# Redesigning a nanobody against a hydroxylase-like N-terminal domain

The target is the gamma-butyrobetaine hydroxylase-like N-terminal domain-containing protein from Planctomycetota; the sequence may be one domain of it. The binder is a nanobody. Residues are numbered sequentially along each chain shown.

Target sequence: MPTADPTDIFEASPSELGITWKDGHRSVYSLHHLRISCPCATCNDLRGKYGPLVINRDTIRLKGVEPTGRYALQLLWNDGHQTGIYAWEFLREICSCPECAKKGAAKS

Starting binder: EVQLVESGGGLVQAGGSLRLSCAASGSISSNHFMGWYRQAPGKQRVVVASIWGERLILYSNSVKGRFTISRDNAKNTVYLQMNSLKPEDTAVYYCWLWQIGGPRYWGQGTQVTVSS

Predicted starting complex, target first:
């Protein structure tokens, strides 16, 4: 498994959040990707019932980032959604770079 | 193991300015996050601003354009410059510090009162 020990969290661009990991890997997530991937029970239920979440790519932004325990972040969105708890392991799993996308597809 | 000392609160007229400071001491990693919450009487504590290094800065909509968060890494100190203050900014302002993989620490709070 790729390491899920973050060493830095940063703004990669106005619409992208970055994480560097202890193993040297660098993940860049569009804010849209993070929002549609929200792991909360409400978002999981919606995906199960209606398929992929419909979120405006051009306007979705973070309002805040809150640590949750030692192993996760709560992301606060400008659309008012704030129930998502993004564990480090989950964030590493949803990294969309070509290398990580191949590994994720092989395991799913 | 981390102590936070807040200062700079007080009474100010509407339209005025205040600068809050929060100095952190103790066992602090080089990669930590700091920010400010506030709590008005009878209200829940809400986010004001946060700074993740010098590379990620977030503001609530109610303060954006009026408040500026900054930090001095050499002093482990975060600042909140509050301009164009309004009576609705009246609250206890709490500093916080978080280290990746660790607990979040809170200051005792400093009162900011904005009179009309």
């Amino acid at each position: 498994m790729p390491t899920a020990d973050p060493t830095d969290i940063f703004e990669a661009s106005p619409s992208e959040l970055g994480i560097t990991w202890k193993d040297g890997h660098r993940s860049v997530y569009s804010l849209h990707h993070l929002r549609i991937s929200c792991p909360c029970a409400t978002c999981n239920d919606l995906r199960g019932k209606y398929g992929p979440l419909v979120i405006n790519r051009d306007t979705i932004r973070l309002k805040g980032v809150e640590p949750t325990g030692r192993y996760a972040l709560q992301l606060l969105w400008n659309d008012g959604h704030q129930t998502g708890i993004y564990a480090w392991e989950f964030l590493r799993e949803i990294c969309s770079c070509p290398e990580c996308a191949k590994k994720g597809a092989a395991k799913s | 193991e981390v102590q936070l000392v807040e200062s700079g609160g007080g009474l100010v007229q509407a339209g005025g300015s205040l600068r809050l400071s929060c100095a952190a001491s103790g066992s602090i990693s080089s990669n930590h996050f700091m920010g400010w919450y506030r709590q008005a009487p009878g209200k829940q504590r809400v986010v004001v601003a946060s700074i993740w290094g010098e590379r990620l800065i977030l503001y609530s909509n109610s303060v954006k354009g009026r408040f500026t968060i900054s930090r001095d890494n050499a002093k482990n100190t975060v600042y909140l410059q509050m301009n164009s203050l309004k009576p609705e900014d009246t609250a206890v302002y709490y500093c916080w510090l978080w280290q990746i993989g660790g607990p979040r620490y809170w200051g005792q709070g400093t009162q900011v009162t904005v009179s009309s």

The target site combines an N-terminal stretch (Ala4 to Glu11, with Leu17), a strand running from Lys63 to Pro67 with Leu62 beside it, a loop from Gly69 to Tyr71, and the helical Trp88. It is largely greasy, with acidic spots at Asp8, Glu11 and Glu66. The binder approaches it with all three CDRs.

Every structure here is a model, and each verdict on binding is computed, not measured. The parent sequence is the best design so far, and each step starts from it.

## Step 1: N31F

Asn31 sits in CDR1, where its side chain hydrogen-bonds to the backbone of target Thr7. The replacement exchanges this small polar group for a large aromatic one.

Once N31F is in the sequence, affinity is predicted to be much higher, and the change is carried forward. Phe31 gives up the hydrogen bond and lies against Pro6, Thr7 and Asp8 of the target. The likely reason is that a broad nonpolar ring buries more surface here than asparagine can.

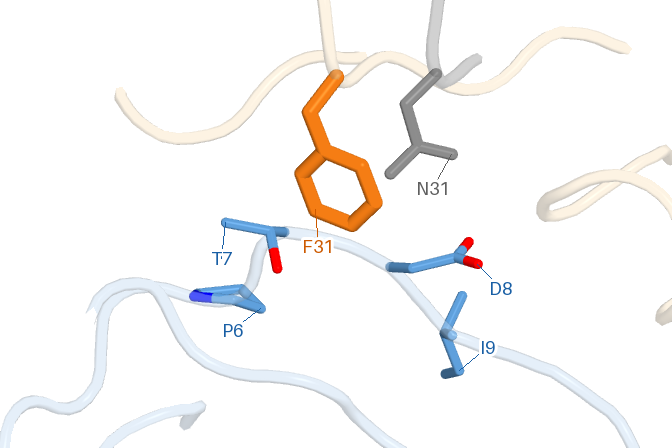
N31F beside target residues Pro6, Thr7, Asp8 and Ile9, with the old side chain in gray, the new one in orange and the target in blue. Each close-up shows one of several predicted models, with close polar atoms joined by dashes; a bond that most other predictions lack is treated as absent in the text.

## Step 2: E54S, L58F and I100F

Two of these positions are in CDR2: Glu54, which has no steady target contact, and Leu58, which rests on Gly64 and Val65. The third, Ile100 in CDR3, touches Pro6, Tyr71 and Trp88.

The E54S, L58F, I100F variant of the binder is predicted to gain affinity, and it becomes the parent sequence. Phe58 now also reaches Leu62 and Lys63, and Phe100 adds Asp5, while Ser54 still touches nothing steadily. The two larger aromatic side chains plausibly cover more of the target, but the replacements come together and their shares can't be separated.

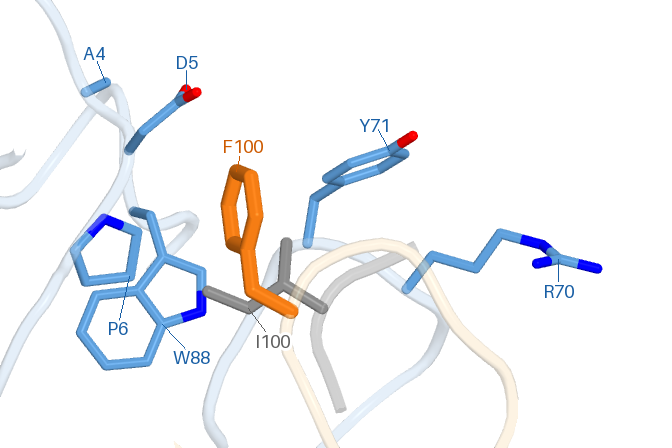
I100F beside target residues Asp5, Pro6, Tyr71 and Trp88.

## Step 3: F31G, F100I and G102S

Phe31 now spans Pro6, Thr7, Asp8, Ile9 and Trp88, and Phe100 covers Asp5, Pro6, Tyr71 and Trp88. Gly102, also in CDR3, only grazes Gly69 and Arg70.

Together, F31G, F100I and G102S leave the hold of the binder on the target, versus the parent sequence, much looser by prediction. The parent stays. Gly31 keeps only faint contact with Pro6 and Thr7, Ile100 loses Asp5 and Pro6, and Ser102 does no more than the glycine did. Lost nonpolar surface at 31 and 100 is the probable cause, though the step doesn't divide the blame.

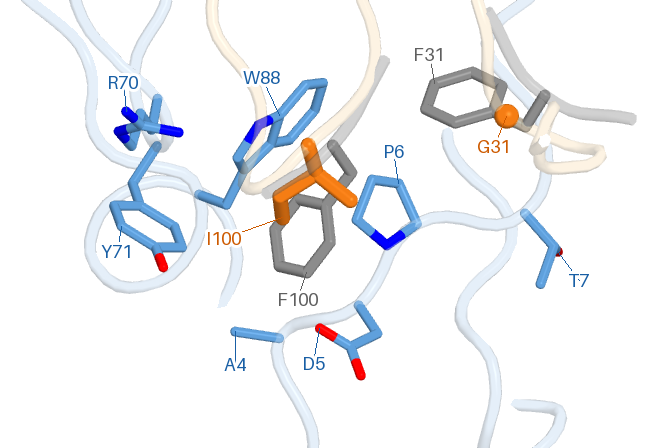
F31G and F100I beside target residues Pro6, Thr7, Tyr71 and Trp88.

## Step 4: S50N, R55W and Y59V

All three positions belong to CDR2. Ser50 brushes Val65, Tyr59 brushes Lys63, and Arg55 has no steady contact in the parent sequence.

Once S50N, R55W and Y59V are in the sequence, affinity is predicted to be much lower, so none is kept. Trp55 does find partners, hydrogen-bonding to Glu11 and packing against it and Pro14. Meanwhile Asn50 and Val59 touch nothing steadily, and the neighboring Trp52 and Leu56 lose contacts with Leu73, Ile9 and Leu17. Perhaps the bulky tryptophan gains its contacts at its neighbors' expense, but the combination leaves this open.

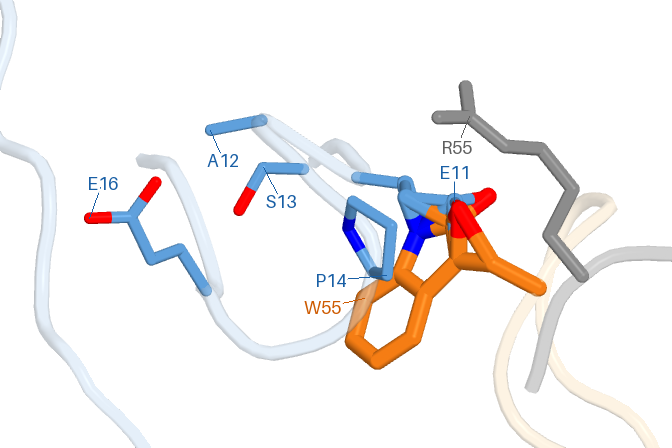
R55W beside target residues Glu11 and Pro14, with the old binder laid onto the new pose.

## Step 5: R104Y

Arg104, in CDR3, forms a salt bridge with Glu66, hydrogen-bonds to the backbone of Pro67 and packs on that proline. Tyrosine keeps some bulk but carries no positive charge.

The R104Y variant of the binder is predicted to lose much of its affinity, and the arginine stays. Tyr104 still rests on Pro67, but the salt bridge and the hydrogen bond are gone, and binder Tyr37 no longer packs on Glu66. As a lone replacement, this one points clearly to the arginine, most likely because its charge answers the acidic Glu66.

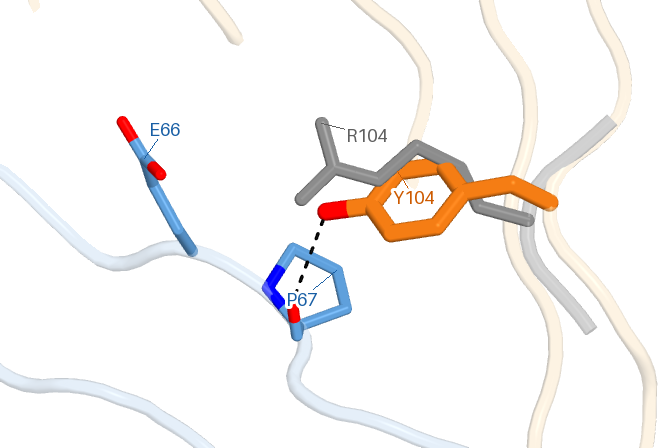
R104Y beside target residues Glu66 and Pro67.

## Step 6: F58I

Phe58 in CDR2 lies along Leu62, Lys63, Gly64 and Val65. Isoleucine is also nonpolar, but smaller and not aromatic.

F58I leaves the hold of the binder on the target, versus the parent sequence, looser by prediction, and Phe58 is retained. Ile58 packs only on Val65. With nothing else altered, the loss belongs to this position, and the shorter side chain's smaller reach is the natural explanation.

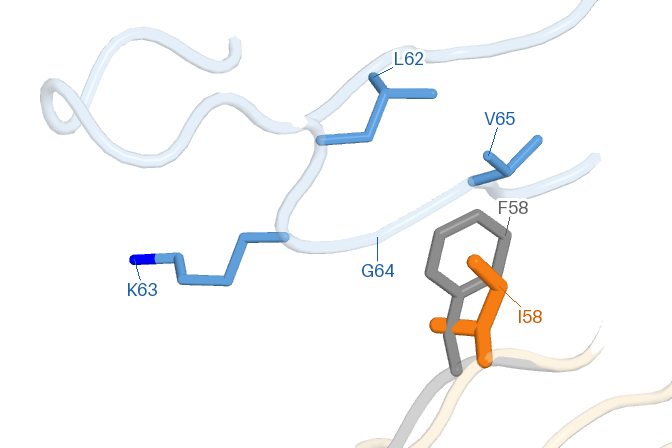
F58I beside target residues Leu62, Lys63, Gly64 and Val65.

## Step 7: F33Y, W52F and G53S

Phe33 in CDR1 packs on Ile9. In CDR2, Trp52 covers Ile9 and Leu73, while Gly53 makes no steady contact.

Once F33Y, W52F and G53S are in the sequence, affinity is predicted to be higher, and all three are carried forward. The Tyr33 side chain hydrogen-bonds to the backbone of Val65 and packs on Val65 and Pro67. Phe52 sits on Ile9 and Val65, and the unaltered Ser54 now hydrogen-bonds to the backbone of Ile9. Tyrosine's added polar group may help by pairing with the exposed strand backbone, though no single replacement can claim the gain.

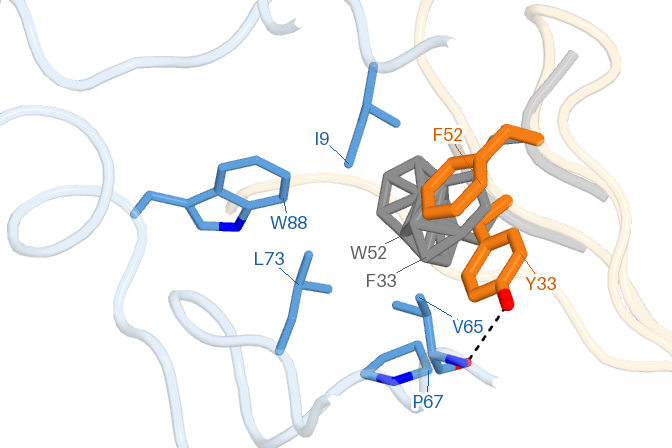
F33Y and W52F beside target residues Ile9, Val65, Pro67 and Trp88.

## Step 8: I57T

Ile57 lies in CDR2 but has no steady contact with the target. Threonine is smaller and more polar.

The I57T variant of the binder is predicted to keep its affinity, about level with the parent sequence, which stays as it is. Thr57 touches nothing steadily either, which fits a position that faces away from the interface.

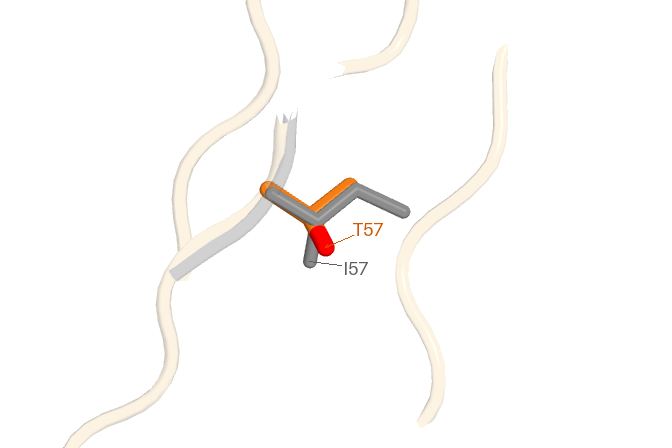
I57T, with no target residue close enough to be drawn.

## Step 9: F52S, F100L and G102F

Phe52 packs on Ile9 and Val65, Phe100 on Asp5, Pro6, Tyr71 and Trp88, and Gly102 only grazes Gly69 and Arg70.

F52S, F100L and G102F leave the hold of the binder on the target, versus the parent sequence, looser by prediction, and they are dropped. Leu100 touches the same residues as before, and Phe102 adds no firm contact despite its size. Ser52 merely skims Ile9, and Tyr33 loses its hydrogen bond to Val65. The small polar serine is the likeliest weak point, but that remains an inference from a joint change.

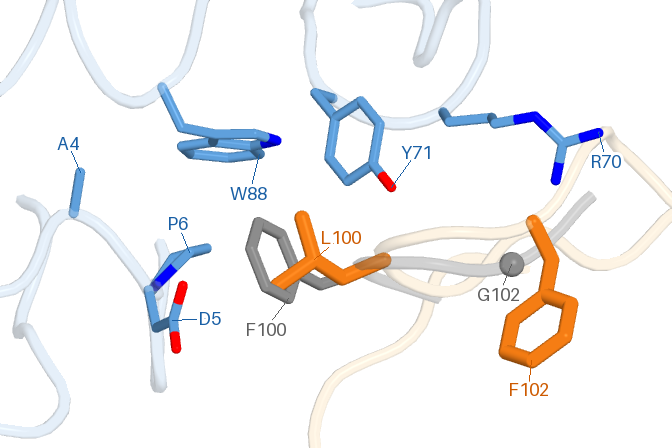
F100L and G102F beside target residues Asp5, Pro6, Arg70, Tyr71 and Trp88.

## Step 10: F31K, F52Y and G102S

Phe31 covers Pro6, Thr7, Asp8, Ile9 and Trp88; Phe52 covers Ile9 and Val65; Gly102 again sits at the margin.

Once F31K, F52Y and G102S are in the sequence, affinity is predicted to be lower, and the parent sequence stands. Lys31 does form a salt bridge with Asp8, but loses the other four neighbors. Tyr52 hydrogen-bonds to the backbone of Val65, a role Tyr33 gives up as it shifts toward Asp8 and Ile9. One new charge pair seemingly doesn't repay the lost nonpolar packing.

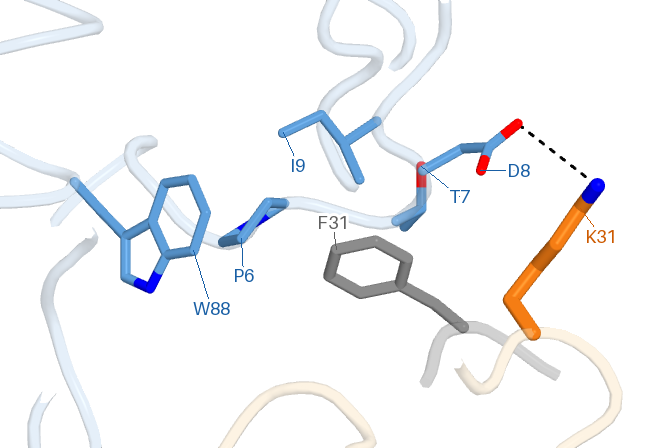
F31K beside target residues Pro6, Thr7, Asp8, Ile9 and Trp88.

## Step 11: F31L, F52M and F100R

This step replaces three interface phenylalanines: Phe31 and Phe52, with the contacts just described, and Phe100, which lies on Asp5, Pro6, Tyr71 and Trp88.

The F31L, F52M, F100R variant of the binder is predicted to lose much of its affinity, and nothing is carried forward. Arg100 keeps its neighbors and adds a salt bridge with Asp5. Leu31, however, no longer reaches Ile9 or Trp88, and Met52 only skims Ile9 and Leu73. Lost aromatic surface probably outweighs the added charge pair.

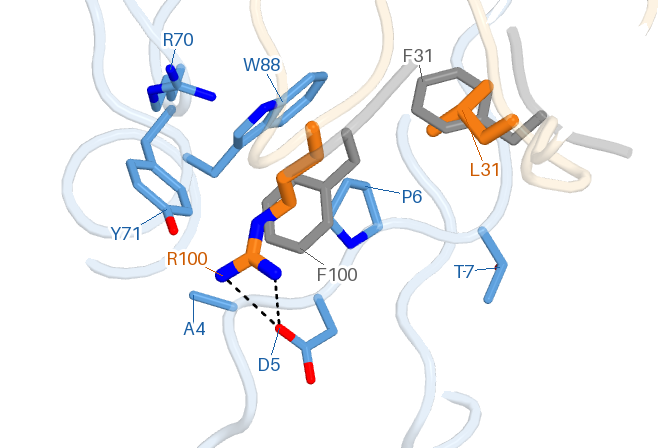
F31L and F100R beside target residues Asp5, Pro6, Thr7, Asp8, Tyr71 and Trp88.

## Step 12: F52Y, Y59H and W98Y

Phe52 packs on Ile9 and Val65, and Tyr59 barely meets Lys63. In CDR3, Trp98 packs on Pro67 and Trp88 and hydrogen-bonds to the backbone of Gly69.

F52Y, Y59H and W98Y leave the hold of the binder on the target, versus the parent sequence, much looser by prediction, so the parent remains. Tyr98 keeps the hydrogen bond and Pro67 but trades Trp88 for Arg70. Tyr52 holds only Ile9, His59 has no steady contact, and Tyr33 loses Val65. The smaller ring at 98 may fall short of Trp88, though the three changes aren't separated.

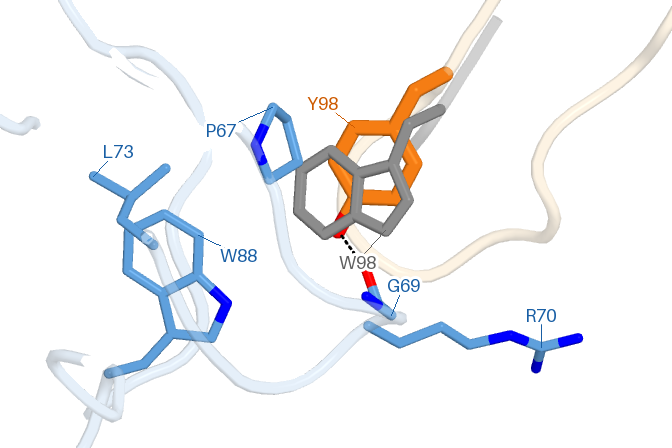
W98Y beside target residues Pro67, Gly69, Arg70 and Trp88.

## Step 13: F31S, F52R and W98V

The same three aromatic anchors, Phe31, Phe52 and Trp98, change together here, to a small polar, a charged and a small nonpolar residue.

Once F31S, F52R and W98V are in the sequence, affinity is predicted to be much lower, and the parent sequence stays. The model doesn't settle on a reliable placement for this variant, so its new contacts can't be read. Removing so much aromatic surface at once is a reasonable suspect.

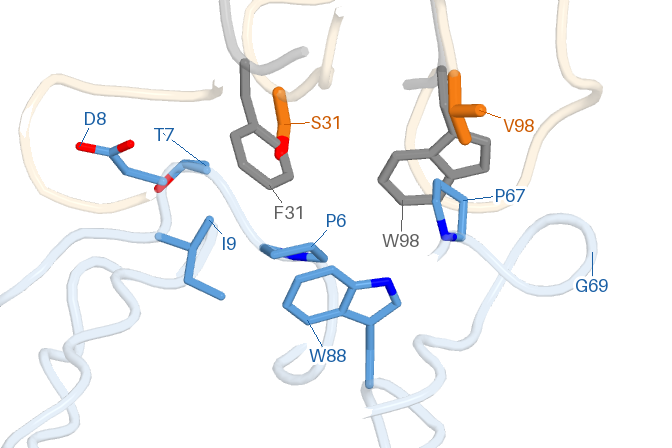
F31S and W98V beside target residues Pro6, Asp8, Pro67 and Trp88, with the variant laid onto the earlier design's pose.

## Step 14: Y33G, L56I and Y59G

Tyr33 hydrogen-bonds to the backbone of Val65 and packs on Val65 and Pro67. Leu56 in CDR2 packs on Phe10, and Tyr59 is peripheral.

The Y33G, L56I, Y59G variant of the binder is predicted to lose much of its affinity and is set aside. Again the modelled placement is too uncertain to yield contacts. Glycine at 33 has no side chain to supply the tyrosine's interactions, which may matter most, but the contacts can't confirm it.

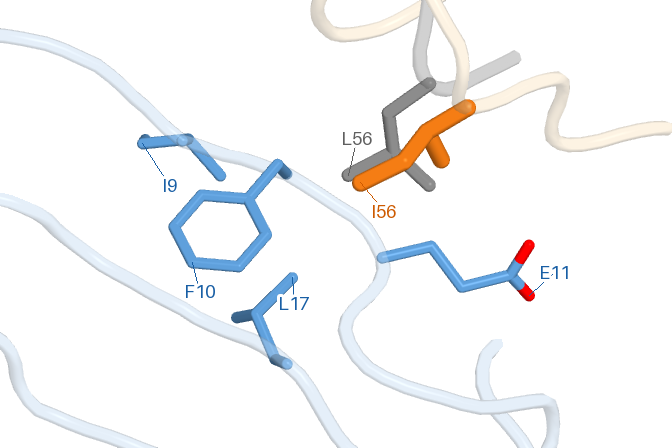
L56I beside target residues Ile9, Phe10, Glu11 and Leu17.

## Step 15: F52V, F58E and P103D

Phe52 lies on Ile9 and Val65, Phe58 along Leu62 to Val65, and Pro103 in CDR3 just grazes Arg70.

F52V, F58E and P103D leave the hold of the binder on the target, versus the parent sequence, much looser by prediction, and the parent is unchanged. No dependable pose emerges, so the contacts explain nothing directly. A charged glutamate in place of Phe58 would suit the nonpolar Leu62 and Val65 poorly.

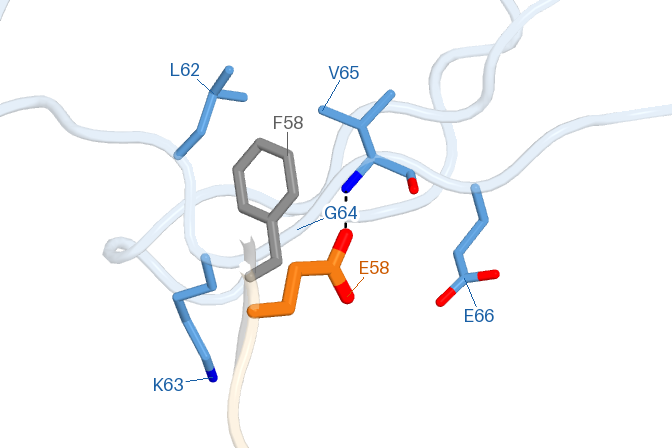
F58E beside target residues Leu62, Lys63, Gly64 and Val65.

## Step 16: Y33F, F58L and G101Y

Tyr33 and Phe58 have the contacts given above. Gly101, in CDR3, pairs with Arg70 through backbone hydrogen bonds.

Once Y33F, F58L and G101Y are in the sequence, affinity is predicted to be lower, and the parent sequence is kept. Phe33 loses the hydrogen bond to Val65 and packs on Ile9, Pro67 and Trp88. Leu58 no longer reaches Leu62 or Lys63. Tyr101 keeps a backbone link to Arg70 and adds packing on Tyr71. The lost polar contact at 33 and the reduced surface at 58 are both plausible causes.

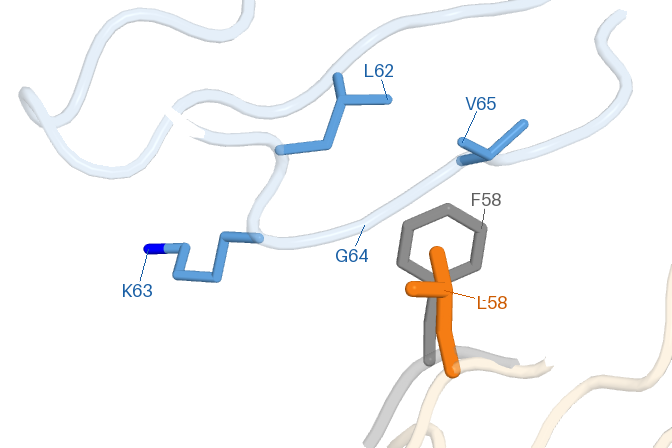
F58L beside target residues Leu62, Lys63, Gly64 and Val65.

## The best design

The best design overall is the one from step 7, predicted to bind far better than the starting nanobody.

Final binder: EVQLVESGGGLVQAGGSLRLSCAASGSISSFHYMGWYRQAPGKQRVVVASIFSSRLIFYSNSVKGRFTISRDNAKNTVYLQMNSLKPEDTAVYYCWLWQFGGPRYWGQGTQVTVSS

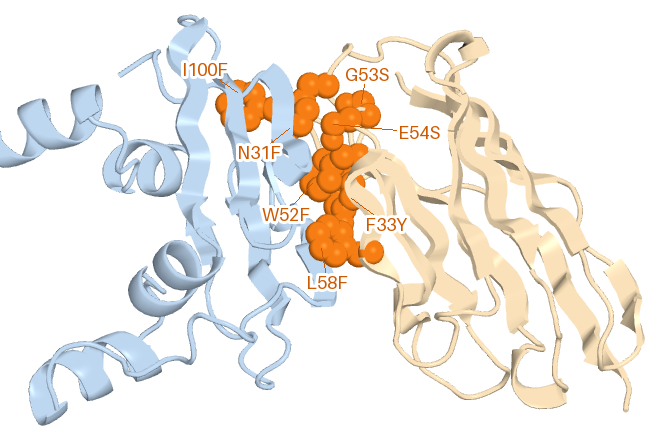
The whole final complex, with the target in pale blue, the binder in pale orange and the side chains that differ from the start as orange spheres.

## What this target wants from a binder

The predictions favor a broad aromatic surface with a few well-placed polar contacts. Position 31 wants phenylalanine against Pro6 to Ile9 and Trp88: its arrival alone brings a large predicted gain, and glycine, lysine, leucine and serine all appear in weaker variants, though always with other changes. Position 58 also wants phenylalanine, along Leu62 to Val65; isoleucine alone is predicted to be worse.

Position 104 wants arginine, facing Glu66 and Pro67, as the single change to tyrosine shows. The evidence is less direct for phenylalanine at 52 and 100, tryptophan at 98 and tyrosine at 33, because these were only ever changed in company. Still, no alternative tried there after step 7 improves the prediction.

What to avoid is trading aromatic packing for small or charged side chains: even new salt bridges to Asp5 or Asp8 come with predicted losses. Bulk at 55 or 102 brings no demonstrated benefit, again only in combinations. Position 57 seems free to vary, at least to threonine.